Student: The target is the adenylyltransferase SoFic-like C-terminal domain-containing protein from Bacteroidota.

Target sequence: MLEMIPFTANKGLNLLNQVNGLMQTFTDEVKETLPKVYSKDLIEILFKLPYTKCQYLIDAGLGNPKTVGNYLNELEEAGFLTSEKVEKEKQYLNYKLMEILENS

Starting nanobody, numbered sequentially along the chain: QVQLVETGGGLVQPGGSLRLSCTASGFTFRYYFMNWVRQAPGKGLEWLSGINPNGRYTYYVDSVKGRFTISRDNAKNTLYLQMNSLQPDDTAVYFCARSDYPPGRTVDGLDYWGQGTQVTVSS

Modelled complex:
């Protein structure tokens, strides 16, 4: 019995388009709602991997631990990120990015 | 497909309490900011409350602060609204809704809605 294959999809191109679209929306909304938190380098870090730690921002030169922790907490409170503990470390999830990656 | 189903509405006397539930399917519930909205007879949609994906942050319109409590159980894919001290002007259809991205605290940022559950507060 033959299995029906409903369509052929270009998943690689669709994934890139979705990530680029999300990155643009994320950038525009952070600039509008959290202008003091926004930087291009911050957005790039948040889109490099779906999870971010304070240390990644410190290593990129975005501030001391208190400053970068405040950035991530403000992003979480505004609804851009959600946090969880993984192996006793607080990590911030870019949940819309994770959804795109998991469903592609 | 995204599906949100509200339950727990009904008739209650002034001063009474109800707990609404919203069961979610068709998406990764724990990734989404979730909301309660109501529509009273002859009125527009009113955003009431929201909760972030892990439940750490909750938000309320001033008219329900102290009386309503939003919560979620991500293991059960369920959103809750505990409503206490209900009054006749709380009579409405209550909807749960998922935020579009980025989440706002308004009805304009909501992409999927349940069918609603009727709450009637009357003596």

All structures and effects on binding discussed here are computed, not measured.

The first change is Y57R, in CDR2, where the binder's Tyr57 rests against the target's Glu76 and Glu77. What happens?

Tutor: It is expected to hurt badly. No reliable binding arrangement emerges, although arginine might seem suited to two glutamates. The flat aromatic ring probably matters more than charge here. The starting design remains our template, the best design so far.

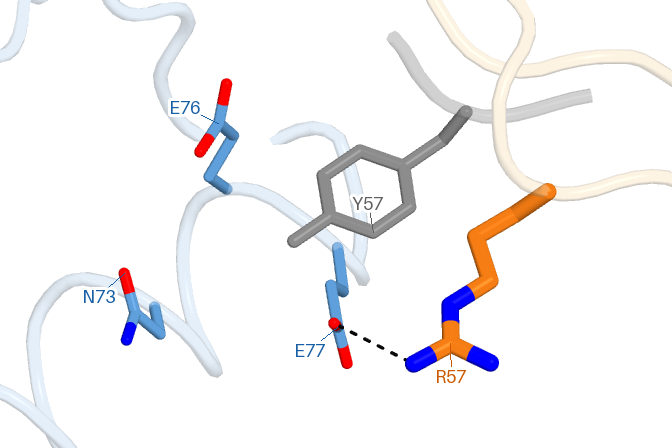
Y57R near target Asn73, Glu76 and Glu77, with the old side chain gray, the new one orange and target residues blue. Only one of the repeated predictions is pictured each time, with dashes for its possible hydrogen bonds; the text goes by what most predictions agree on, which may be fewer bonds.

Student: In CDR3, Pro102 lies against the target's Glu29 and Phe80. How does P102F fare?

Tutor: It underperforms in silico by a wide margin, and the binder cannot be placed with confidence. Phenylalanine may be too bulky, or the loop may need proline's rigidity.

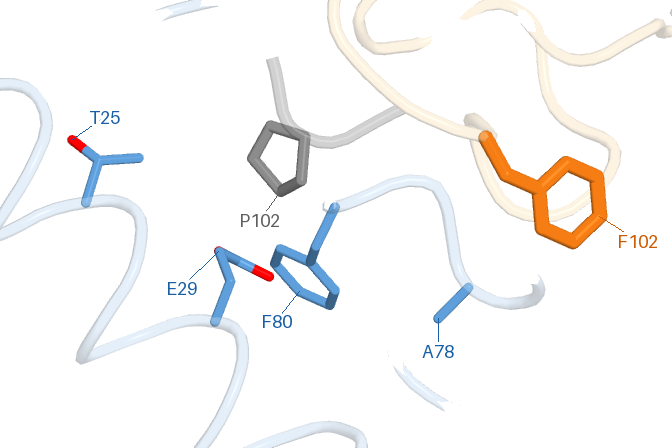
P102F laid onto the template's pose, with target Thr25, Glu29, Ala78 and Phe80.

Student: What about P102L, replacing the same proline?

Tutor: That is computed to be unfavorable too, though less severely. Again the binding arrangement is uncertain. Leucine is smaller than phenylalanine, which may limit the damage, but neither restrains the backbone as proline does.

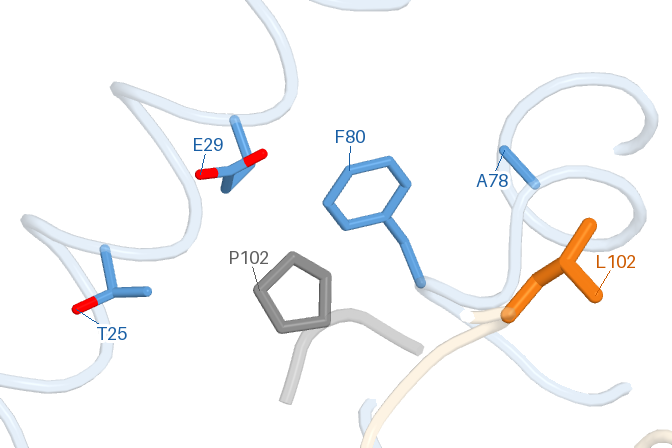
P102L laid onto the template's pose, beside target Thr25, Glu29, Ala78 and Phe80.

Student: Next door, Tyr101 sits among the target's Leu22, Phe26, Phe80, Tyr95 and Lys96. What does Y101W do?

Tutor: This variant outperforms the template in silico and takes its place. Tryptophan keeps those partners and also reaches target Thr25, while binder Asn54 gains a hydrogen bond to target Ser83. The larger ring likely fills this mostly hydrophobic patch more completely.

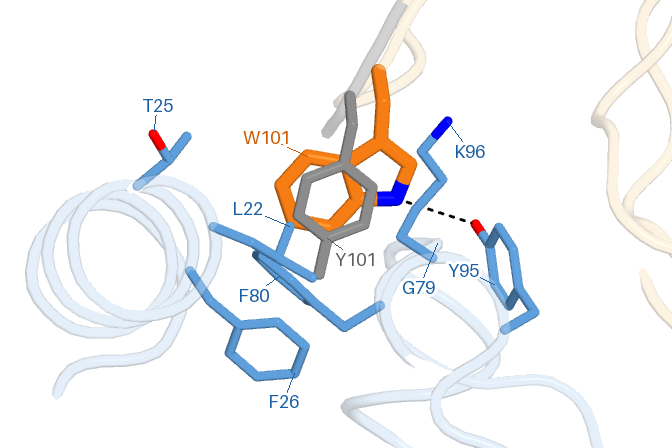
Y101W among target Leu22, Thr25, Phe26, Phe80, Tyr95 and Lys96.

Student: Tyr59 in CDR2 hydrogen-bonds to the backbone of target Glu77. How does Y59K compare?

Tutor: It is expected to hurt, so tyrosine stays. Lysine only grazes Glu77, and the hydrogen bond is gone. An opposite charge nearby seems a poor substitute for a hydroxyl held in position by a rigid ring.

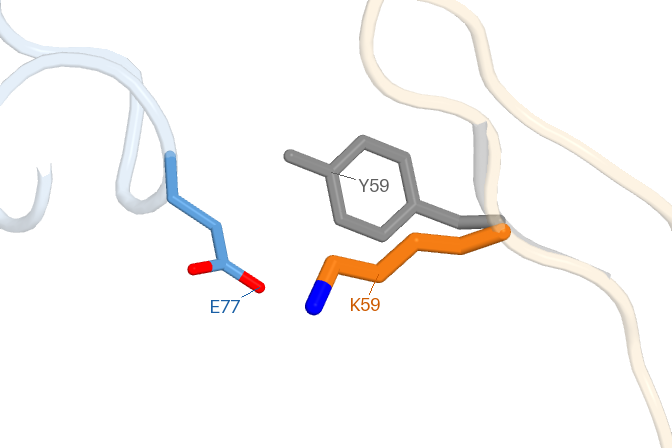
Y59K beside target Glu77.

Student: In CDR1, Tyr31 contacts the target's Leu93, Tyr95, Met98, Glu99 and Glu102, with a hydrogen bond to Glu102. And Y31F?

Tutor: It is computed to be about neutral and is not carried forward. Phenylalanine preserves the packing without the hydrogen bond, suggesting that the ring does most of the work.

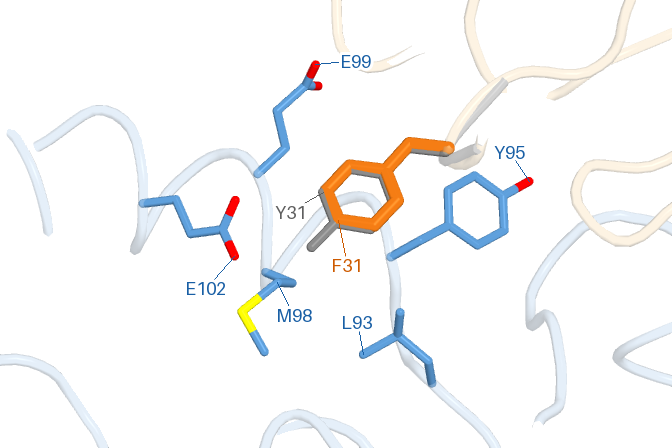
Y31F with target Leu93, Tyr95, Met98, Glu99 and Glu102.

Student: In the current template, binder Pro102 leans on target Glu29. What comes of P102S?

Tutor: The variant underperforms in silico. Serine only brushes target Ala78, and binder Pro103 loses its packing against target Gly79. Binder Asp100 gains a salt bridge to target Lys96, and Trp101 reaches target Glu29, but these do not compensate. Since small and large replacements both fall short, proline's control of loop shape is the likelier explanation.

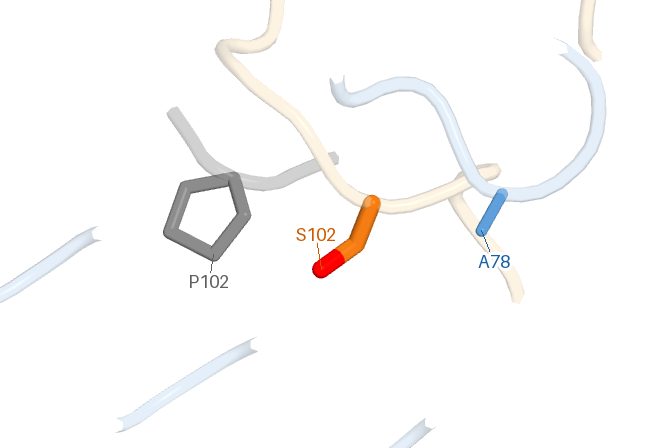
P102S near target Ala78, with the old binder laid onto the new pose.

Student: Asn52 in CDR2 makes only glancing contact with the target's Glu76 and Thr82. What is the effect of N52L?

Tutor: It is expected to help, and joins Trp101 in the template. Leucine settles against target Glu76, Gly79 and Thr82, plausibly filling space that asparagine leaves open. Elsewhere, binder Arg30 gains a salt bridge to target Glu102, and binder Asn54 packs against Thr82. In exchange, binder Tyr31 loses its packing with target Leu93 and Tyr95, as does binder Phe33 with Gly79.

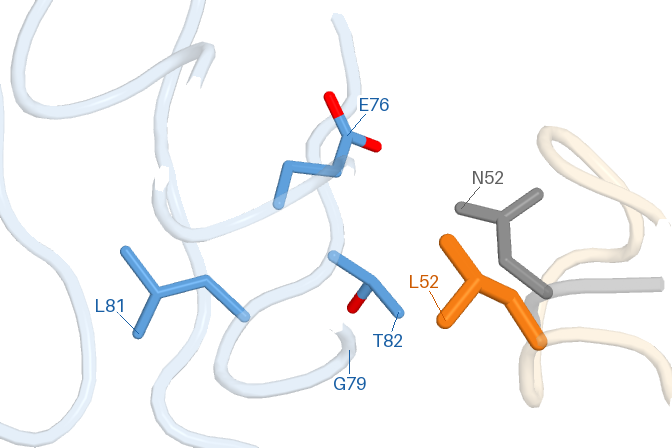
N52L with target Glu76, Gly79, Leu81 and Thr82.

Student: How about T28S? Thr28 in CDR1 just skims target Asn103.

Tutor: The variant performs about the same in silico, and the template keeps threonine. Serine has the same faint contact, so this peripheral position probably contributes little.

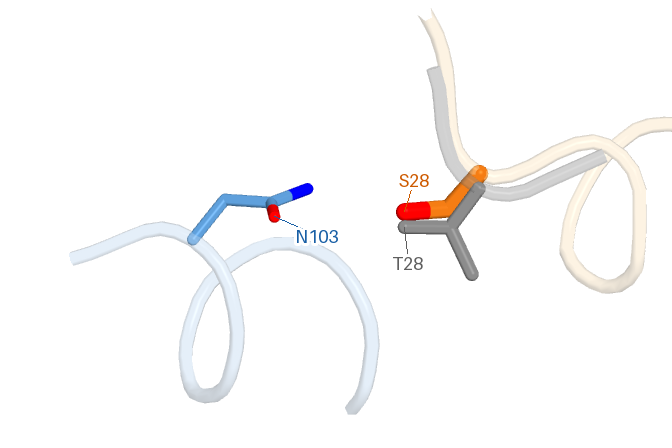
T28S beside target Asn103.

Student: Binder Tyr31 now lies against target Met98, Glu99 and Glu102, still hydrogen-bonding to the last. What does Y31W bring?

Tutor: It is computed to be strongly unfavorable, with no dependable placement of the binder. Because phenylalanine is tolerated, the missing hydroxyl is unlikely to be the cause. Tryptophan's double ring is probably too large for this site.

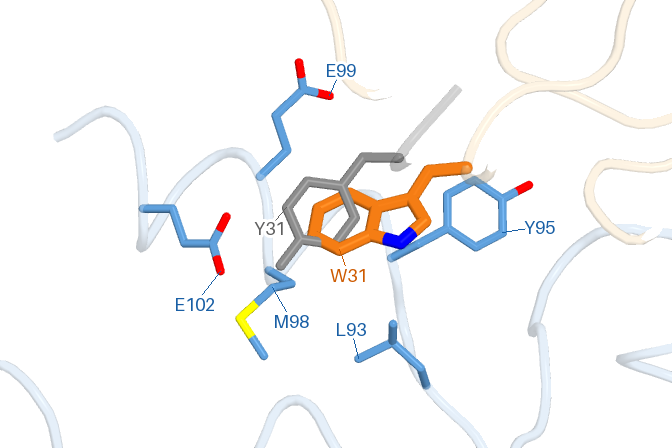
Y31W with target Leu93, Tyr95, Met98, Glu99 and Glu102.

Student: Binder Leu52 touches target Glu76, Gly79 and Thr82. What happens with L52Y?

Tutor: This change is expected to hurt greatly. The binder adopts a different pose, with Tyr52 against target Leu62. The likely reading is that tyrosine does not fit the space leucine occupies.

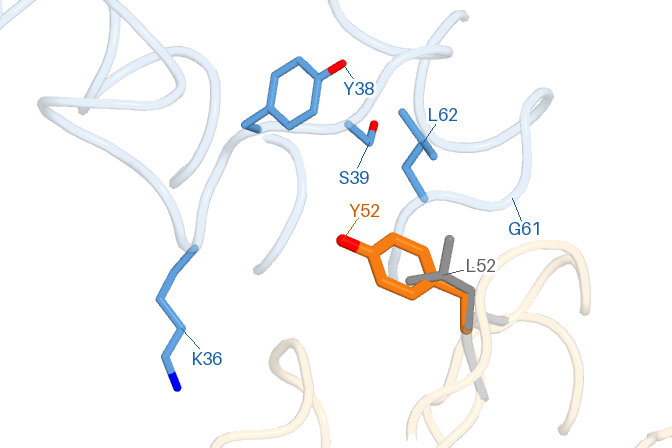
L52Y with target Lys36, Tyr38, Ser39, Gly61 and Leu62, the old binder laid onto the new pose.

Student: And W101V? Binder Trp101 contacts target Leu22, Thr25, Phe26, Phe80, Tyr95 and Lys96.

Tutor: It underperforms severely in silico and yields no convincing complex. Valine is hydrophobic but presumably much too short to span this patch. That fits the order seen here: tryptophan, then tyrosine, with valine far below tryptophan.

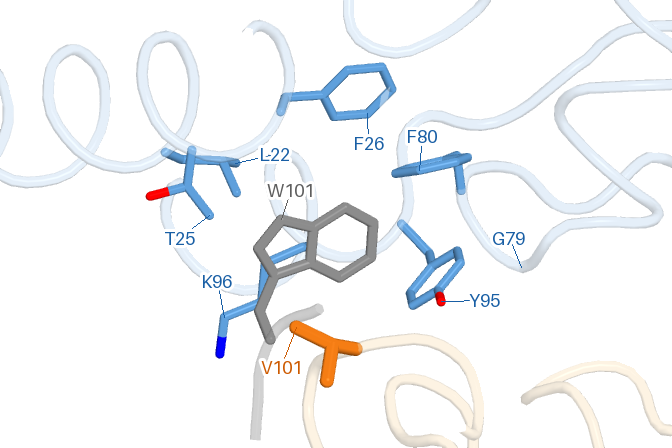
W101V laid onto the template's pose, among target Leu22, Thr25, Phe26, Phe80, Tyr95 and Lys96.

Student: Gly104 in CDR3 has no consistent contact with the target. How does G104R turn out?

Tutor: It is computed to be favorable and enters the template. Arginine forms a salt bridge with target Glu29. Its long, positively charged side chain appears to add an interaction from an unused position without sacrificing an existing one.

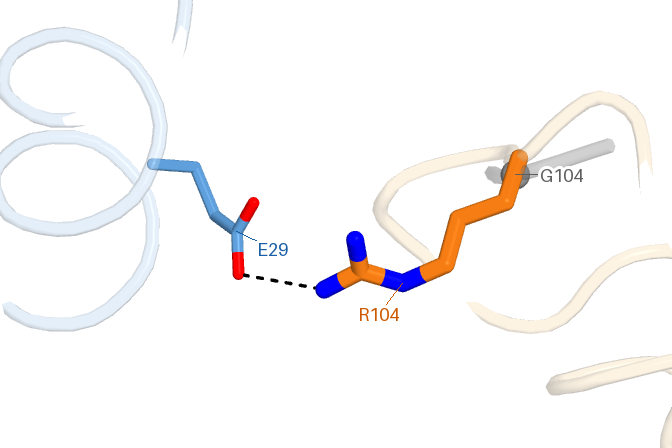
G104R beside target Glu29.

Student: Arg56 in CDR2 forms a salt bridge with target Glu76 and a hydrogen bond with Ser83, and sits near the target's similarly charged Lys90. What about R56G?

Tutor: The variant outperforms in silico and becomes the template. Glycine makes no lasting contact, while binder Leu52 shifts its packing away from Glu76 and toward Thr82. The contacts alone do not readily explain the gain. Relief of repulsion from Lys90, or glycine's backbone freedom, may outweigh the lost bonds.

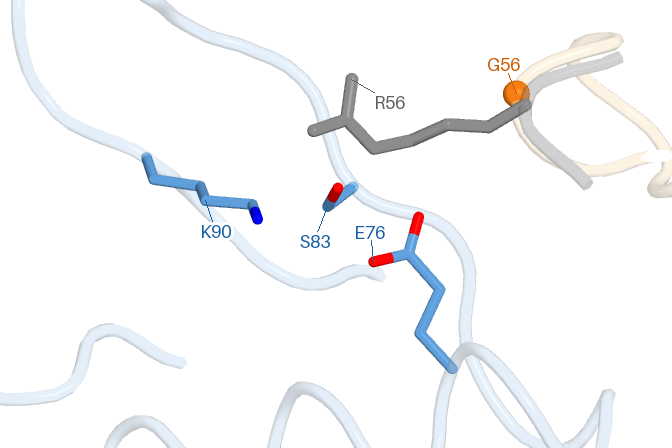
R56G with target Glu76, Ser83 and Lys90.

Student: Binder Tyr59 still hydrogen-bonds to the backbone of target Glu77. What follows from Y59M?

Tutor: It is expected to hurt a great deal. Methionine scarcely reaches Glu77, although binder Leu52 regains its packing against target Glu76. As with lysine, losing the ring and its hydrogen bond is the probable cost.

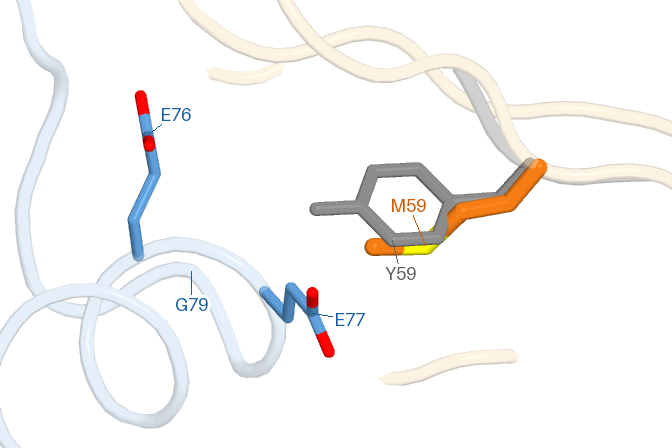
Y59M with target Glu76, Glu77 and Gly79.

Student: In the template, binder Leu52 rests on target Gly79 and Thr82. How does L52M do?

Tutor: It is computed to be unfavorable, so leucine stays. Methionine keeps Gly79 but trades Thr82 for target Tyr95, to which binder Trp101 also gains a hydrogen bond. Compact, branched leucine may fit this spot better than a longer, flexible chain.

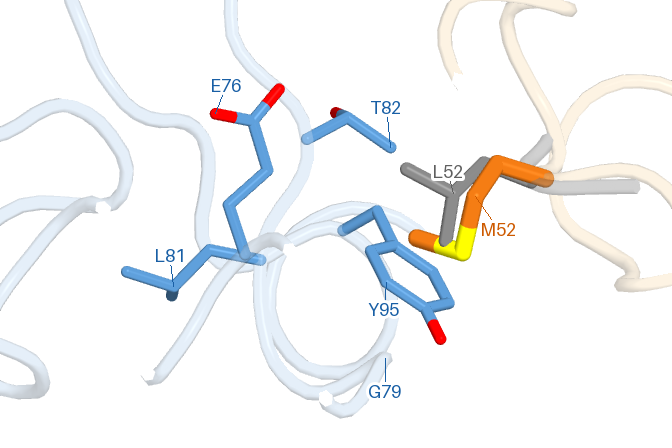
L52M with target Glu76, Gly79, Leu81, Thr82 and Tyr95.

Student: Which design is best overall?

Tutor: The one carrying Y101W, N52L, G104R and R56G. It far outperforms the starting design in silico, and its interface is predicted with confidence.

Final sequence: QVQLVETGGGLVQPGGSLRLSCTASGFTFRYYFMNWVRQAPGKGLEWLSGILPNGGYTYYVDSVKGRFTISRDNAKNTLYLQMNSLQPDDTAVYFCARSDWPPRRTVDGLDYWGQGTQVTVSS

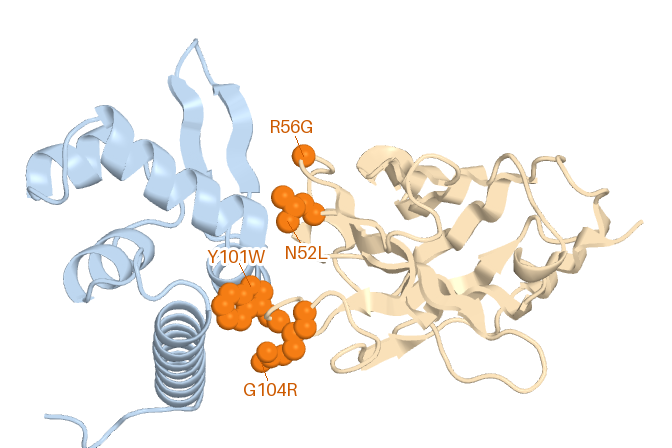
The whole final complex, with the target pale blue, the binder pale orange and side chains that differ from the start as orange spheres.

Student: So what does this target want from a binder?

Tutor: In CDR3, the predictions favor a large aromatic at position 101, with tryptophan covering the target patch around Leu22, Phe26, Phe80 and Tyr95. They also favor proline at 102, probably for loop shape, and arginine at 104 to pair with target Glu29.

In CDR2, they favor leucine at 52, against target Gly79 and Thr82, and tyrosines at 57 and 59, one packing against target Glu77 and the other bonding to its backbone. Glycine is preferred to arginine at 56, near target Lys90. In CDR1, position 31 suits a single aromatic ring, tyrosine or phenylalanine, against the target helix bearing Met98, Glu99 and Glu102. Binder Arg30 and Tyr32 add polar contacts to that helix, though no variant tests them.

The predictions argue against oversized rings at 31 and 52, a small side chain at 101, and replacing Pro102 or Tyr59. They also discourage swapping an interface tyrosine for a positive charge merely because a glutamate is close. Added charge is expected to help at 104, where it reaches a partner and gives up no contact.